# Reading an acetyltransferase interface through minibinder mutants

The target is an acetyltransferase.

Target sequence: MPVYELNGKKPKIHESAFVDEMASIIGDVVLEEKVNVWPSAILRGDIEQIYVGKGSNIQDNVSIHTSPGMPTIIGEHVTIGHNAVVHGAKIGDYTIIGMGAVVLDGAKIGKHVIVGAGALVPPGKEIPDYSLVVGVPGKVVRQLSEGEIEMTKKNAEVYLELAELHLTKRKKIE

Starting binder sequence: MSALEEIQEEQKTDEGLFAKYFAEGAGAPQNTKKQREIAEAYQRFSDAVSAIPEDLDDDEQDRRIDKLYKKFMKEFKRINKR

The predicted pose of the binder on its target:
Amino acid sequence: MPVYELNGKKPKIHESAFVDEMASIIGDVVLEEKVNVWPSAILRGDIEQIYVGKGSNIQDNVSIHTSPGMPTIIGEHVTIGHNAVVHGAKIGDYTIIGMGAVVLDGAKIGKHVIVGAGALVPPGKEIPDYSLVVGVPGKVVRQLSEGEIEMTKKNAEVYLELAELHLTKRKKIE
Amino acid sequence: MSALEEIQEEQKTDEGLFAKYFAEGAGAPQNTKKQREIAEAYQRFSDAVSAIPEDLDDDEQDRRIDKLYKKFMKEFKRINKR
Repeated sequence: MPVYELNGKKPKIHESAFVDEMASIIGDVVLEEKVNVWPSAILRGDIEQIYVGKGSNIQDNVSIHTSPGMPTIIGEHVTIGHNAVVHGAKIGDYTIIGMGAVVLDGAKIGKHVIVGAGALVPPGKEIPDYSLVVGVPGKVVRQLSEGEIEMTKKNAEVYLELAELHLTKRKKIE
Repeated sequence: MSALEEIQEEQKTDEGLFAKYFAEGAGAPQNTKKQREIAEAYQRFSDAVSAIPEDLDDDEQDRRIDKLYKKFMKEFKRINKR
């Protein structure tokens, strides 16, 4: 498992977390209970801390990094979709960062937000709770419906079930 | 019912299917002609929002976004109804 200490800082990975053997966790990174990190995700905490709250999923090929004075803080039950980039930003609980989306330094994204696939959230932008964000640059197009809010919760649960499947039913073939 | 089964049932509703296309975009399942048409409609909507000039004031940008969203929702409902 490529988990690296860097300059005296070790990742703090809760024992219930799932970290795929192809993921890279470097330096000042905190992964709370049942966080699940998927193949080829890279969390590089060599400048500021990366914090991932319980039950969040960091999907395939996600890149998470930081800038001076700008840690990346991911809340609880957050979904970071395949190929997304989260760089020096704060993301509220239950938010979905869509596949291939980019969230830049100083952005503050509320809870129960959907950042649409491929969207770009510019540096310093603040996104209110319950927003739907679309485009490059990302613009709030409306608030989420009650059904969509429920879907943000359930998507995180799906990944908890998938992580359990991989922990208990996956076998490496020679 | 597992969370995956619950998600699959919710995706049979307009809201559940709609949320999926926002989160997954072109990566959403496109196993049917209907699904492909919805994914393409979403992409056109996203591209149109991206094309709104940033130098417009906030009210004008919001007005254009609302118009584009209503157009997309009409198209989505027409495709999904078939």

All structures and binding outcomes here come from computation, and none has been measured.

## The first two helices

What happens with S2K, near the binder's N-terminus?

Prediction: Affinity is about the same, so the starting design remains the running best. S2 only grazes target E161, while K2 forms a hydrogen bond to it. That bond uses the binder's backbone, which may be why the new positive side chain adds little.

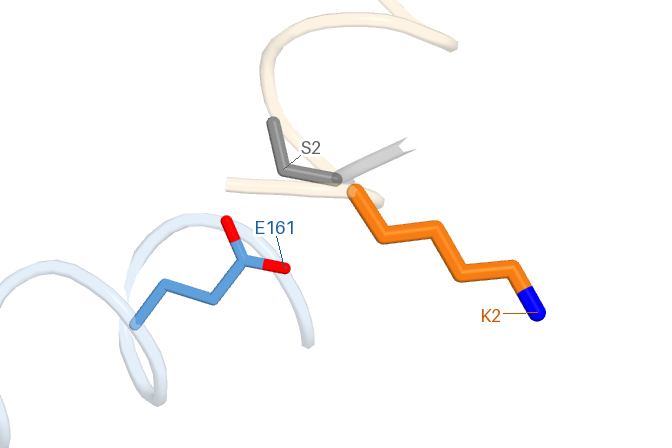
S2K beside target E161, with the old side chain in gray, the new one in orange and the target residue in blue. In every panel, a dashed line is a polar contact in that particular model; only those that persist from model to model count as bonds in the text.

How do A19M and A23I fare together in helix 2?

Prediction: Binding is stronger, and this mutant becomes the running best. A19 hardly reaches the target, whereas M19 rests against target I114, E148 and M151. I23 keeps the backbone hydrogen bond to target M99 and adds contact with target I96. The larger hydrophobic side chains probably fill space that alanine leaves open, though neither mutation can be credited alone.

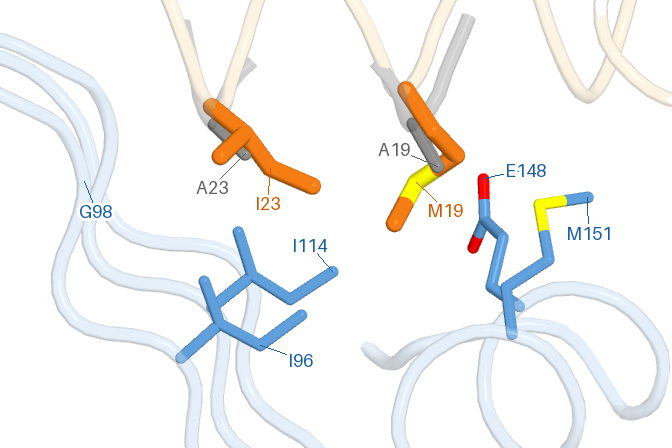
A19M and A23I with target I96, G98, I114, E148 and M151.

## Helix 4 and its neighbours

What does I65E do in helix 4?

Prediction: Affinity is lower, and I65 stays. Isoleucine lies against target K139 and V141, but glutamate keeps only the K139 contact. Despite the opposite charges, no salt bridge appears, so the mutation seems to give up a hydrophobic contact for little return.

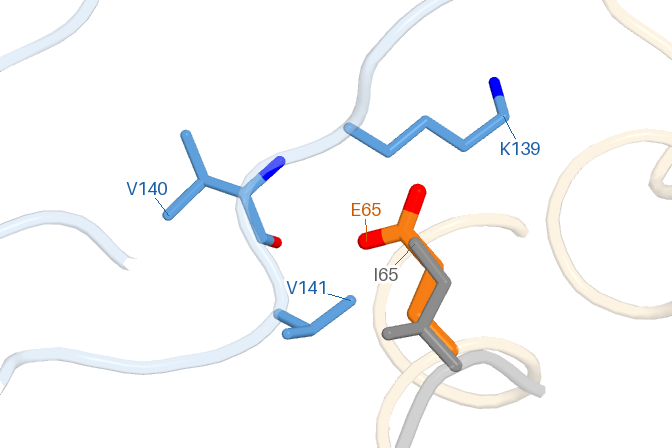
I65E with target K139, V140 and V141.

What about E24F in helix 2, paired with V49A in helix 3?

Prediction: The pair makes binding much weaker and is dropped. F24 touches target M99, as E24 does. A49 largely loses valine's contacts with target V134 and K139, and hydrogen bonds from binder Y42 and Q61 to the target also disappear. Poorer packing around helix 3 is a plausible cause, but either mutation could be responsible.

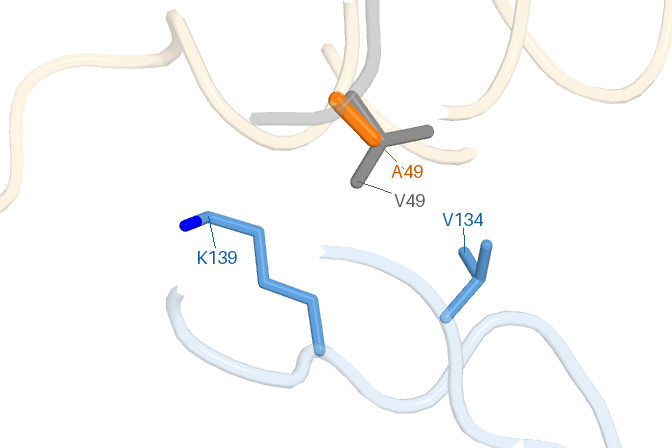
V49A with target V134 and K139.

Does R78K, further along helix 4, change anything?

Prediction: Affinity is essentially unchanged, and the running best keeps R78. Neither side chain makes lasting contact with the target, and both are positive, so the interface probably sees little difference.

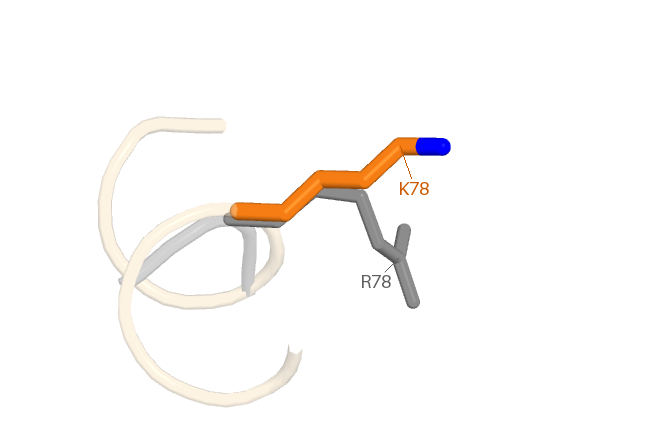
R78K, with no target residue close enough to be drawn.

## Helix 1 near target M151

How does the binder respond to E10Y?

Prediction: Affinity is much higher, and Y10 joins the running best. E10 forms a salt bridge with target K154. Tyrosine instead settles against target M151, while binder E6 picks up contact with K154. An aromatic ring suits methionine's nonpolar side chain, and covering it is probably worth more here than an ion pair that competes with water.

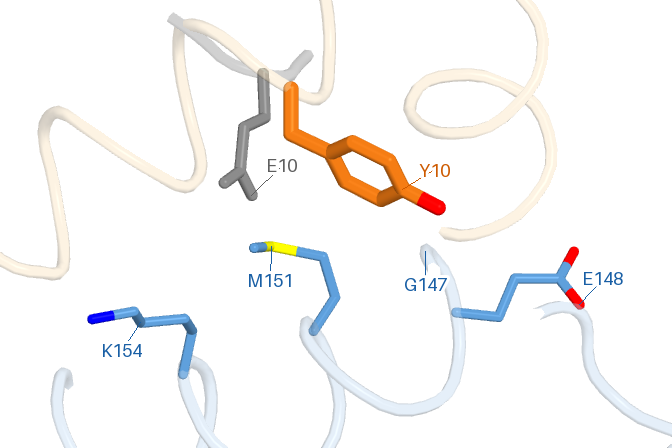
E10Y with target G147, E148, M151 and K154.

## Along helix 2

What follows from E24I alone?

Prediction: Binding is far weaker, so E24 stays. Glutamate lies against target M99, which isoleucine scarcely reaches. Elsewhere, binder F22 loses target V133, and binder Y42 loses both target V134 and its hydrogen bond to the target A117 backbone. The branched side chain may shift how the binder sits, although the contacts do not show why glutamate is preferred so strongly.

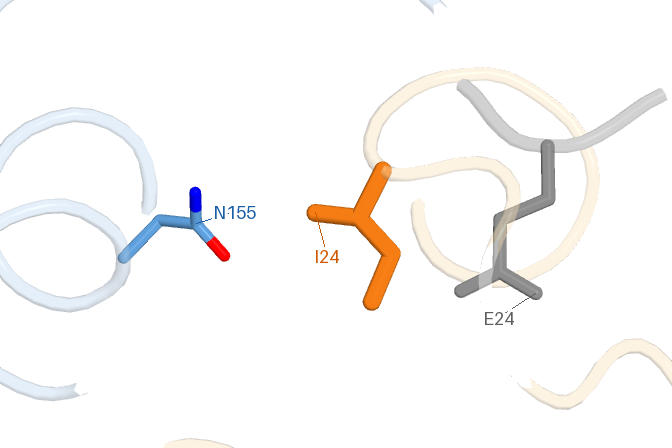
E24I near target N155, with the old binder laid onto the new pose.

And if F22I replaces a ring with a branched chain?

Prediction: Binding holds about level, and the running best retains F22. Phenylalanine touches target I114, G116, L132, V133 and V134. Isoleucine gives up those contacts but preserves the backbone hydrogen bond with target A117. The contacts do not explain why so much packing can go at no clear cost.

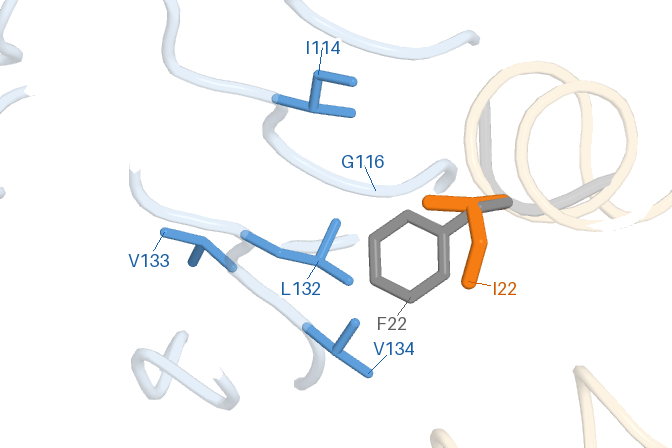
F22I with target I114, G116, L132, V133 and V134.

What comes of combining F22W with S46Y in helix 3?

Prediction: This mutant has much lower affinity and is set aside. W22 keeps target L132, V134 and the backbone bond, but loses target I114, G116 and V133. Unlike serine, Y46 hydrogen bonds to the backbone of target A117, G118 and A119, while binder Y42 loses its own bond to A117. The bulkier rings may displace existing contacts, though their separate effects are unknown.

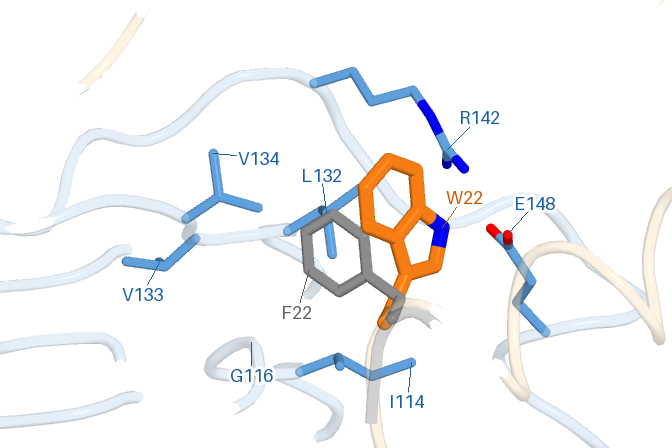
F22W with target I114, G116, L132, V133, V134, R142 and E148.

Where do F18H and E24D leave the design?

Prediction: Binding is weaker, and neither mutation is kept. The more polar H18 loses phenylalanine's contact with target L132. D24 keeps the negative charge and still touches target M99, but binder F22 and Y42 both shed contacts. Reduced hydrophobicity at 18, shorter reach at 24, or both could account for the result.

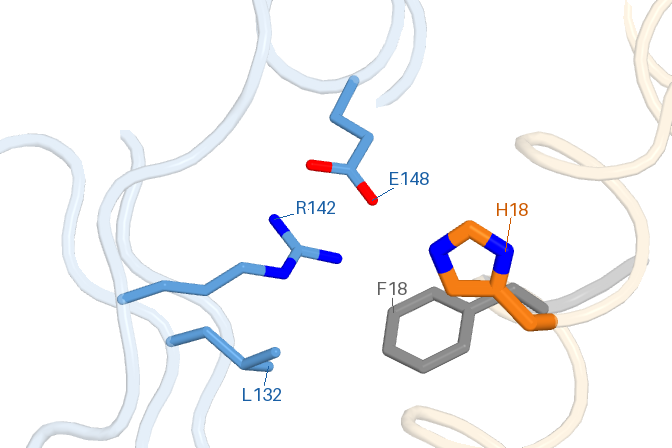
F18H with target L132, R142 and E148.

## Helix 1 near target V158

Does moving a side-chain branch with I7L matter?

Prediction: Affinity is higher, making this the running best. I7 touches target K154 and V158, whereas L7 keeps only V158, and binder F18 loses target L132. The contacts do not explain the gain. Leucine generally favors helices more than isoleucine does, which may contribute.

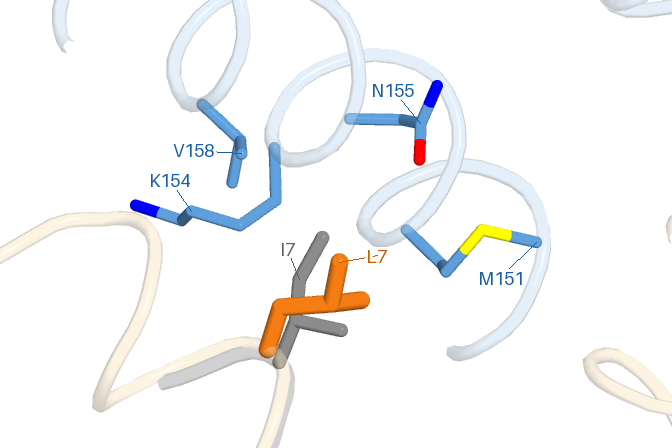
I7L with target M151, K154, N155 and V158.

What is the effect of L7A together with G25Y, in the loop after helix 2?

Prediction: Binding becomes much weaker, leaving the running best unchanged. A7 only brushes target V158, and binder L4, E6 and Y10 each lose a contact. Y25, like glycine, hardly engages target A117. Helix 1 appears to loosen, but replacing a flexible loop glycine could also be costly.

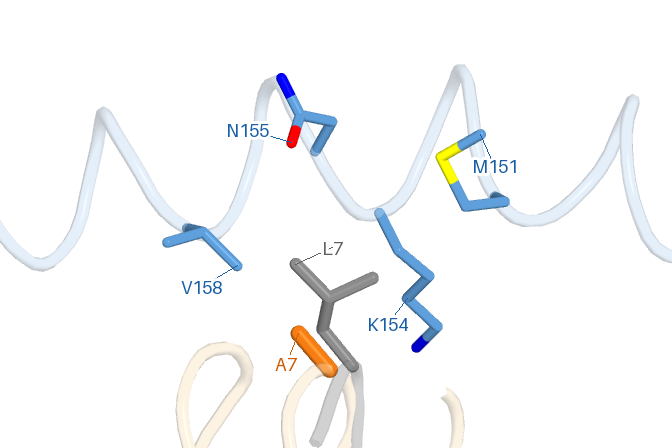
L7A with target M151, K154, N155 and V158.

## Around target A117 and L132

How does G25F perform alongside Y42F in helix 3?

Prediction: Affinity is far lower, so G25 and Y42 remain. F25 gains contact with target A117. F42 lacks tyrosine's hydroxyl and loses the hydrogen bond to that residue's backbone, along with its packing against target A117 and V134. This suggests that the hydroxyl holds the ring in place, although the loop mutation may share the blame.

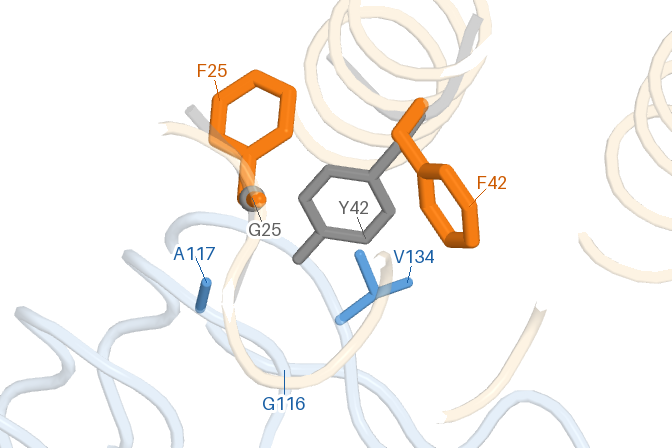
Y42F and G25F with target G116, A117 and V134.

What if M19W is paired with S50Q?

Prediction: Binding is much weaker, and the pair is discarded. In the running best, M19 meets target L132, E148 and M151, while S50 hydrogen bonds to the target V136 backbone. The mutant cannot be placed reliably on the target, so its contacts are unknown. Crowding by either larger side chain is only a guess.

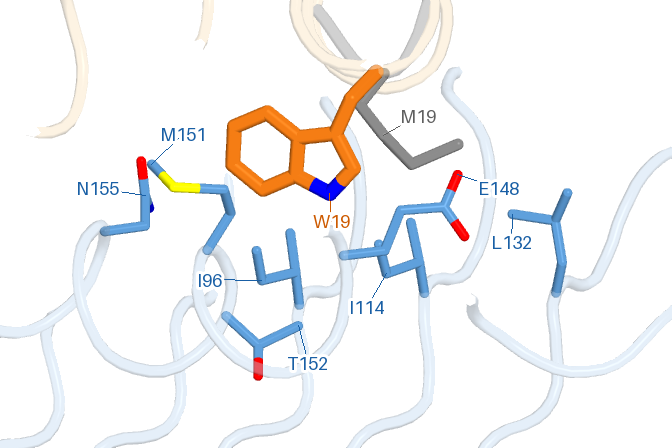
M19W with nearby target residues including I114, L132, E148 and M151.

How does M19Q fare by itself?

Prediction: Much lower affinity results, and M19 stays. Glutamine touches target I114 and hydrogen bonds to the target E148 backbone, but gives up methionine's packing with target L132, E148 and M151. Binder I23 also loses target M151. Since glutamine and methionine are similar in size, the likely problem is a polar amide in largely hydrophobic surroundings.

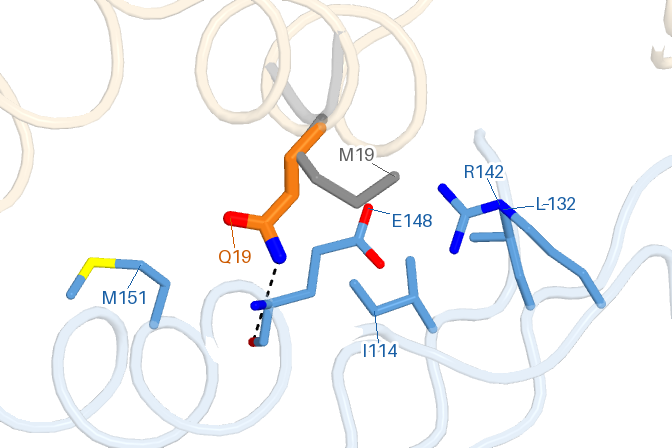
M19Q with target I114, L132, R142, E148 and M151.

## The whole interface

The best design overall carries I7L, E10Y, A19M and A23I. Its predicted binding is much stronger than that of the start, and its interface is modelled with confidence.

Final binder sequence: MSALEELQEYQKTDEGLFMKYFIEGAGAPQNTKKQREIAEAYQRFSDAVSAIPEDLDDDEQDRRIDKLYKKFMKEFKRINKR

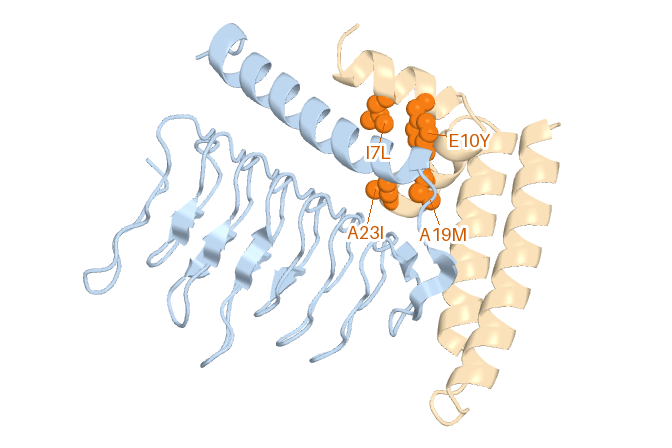
The final complex, with the target in pale blue, the binder in pale orange and side chains that differ from the start as orange spheres.

The predictions favor hydrophobic coverage of target I96, I114, L132, M151 and V158. On the binder, that means tyrosine at 10, leucine at 7 and methionine at 19, each supported by a single mutation, plus isoleucine at 23, introduced only alongside M19. Position 22 accepts phenylalanine or isoleucine. Near target V134 and V141, the predictions prefer isoleucine over glutamate at binder position 65 and, less certainly, valine at 49.

They also favor keeping binder E24 beside target M99. Binder G25, and the hydrogen bonds from binder Y42 and S50 to the target backbone, look worth preserving, though these positions change only in paired mutations. The clearest things to avoid are glutamine at 19, isoleucine at 24 and glutamate at 65, with tryptophan at 19 or 22 also suspect. Against this target, an extra hydrogen bond is no assurance of higher predicted affinity, especially when hydrophobic packing is lost along the way.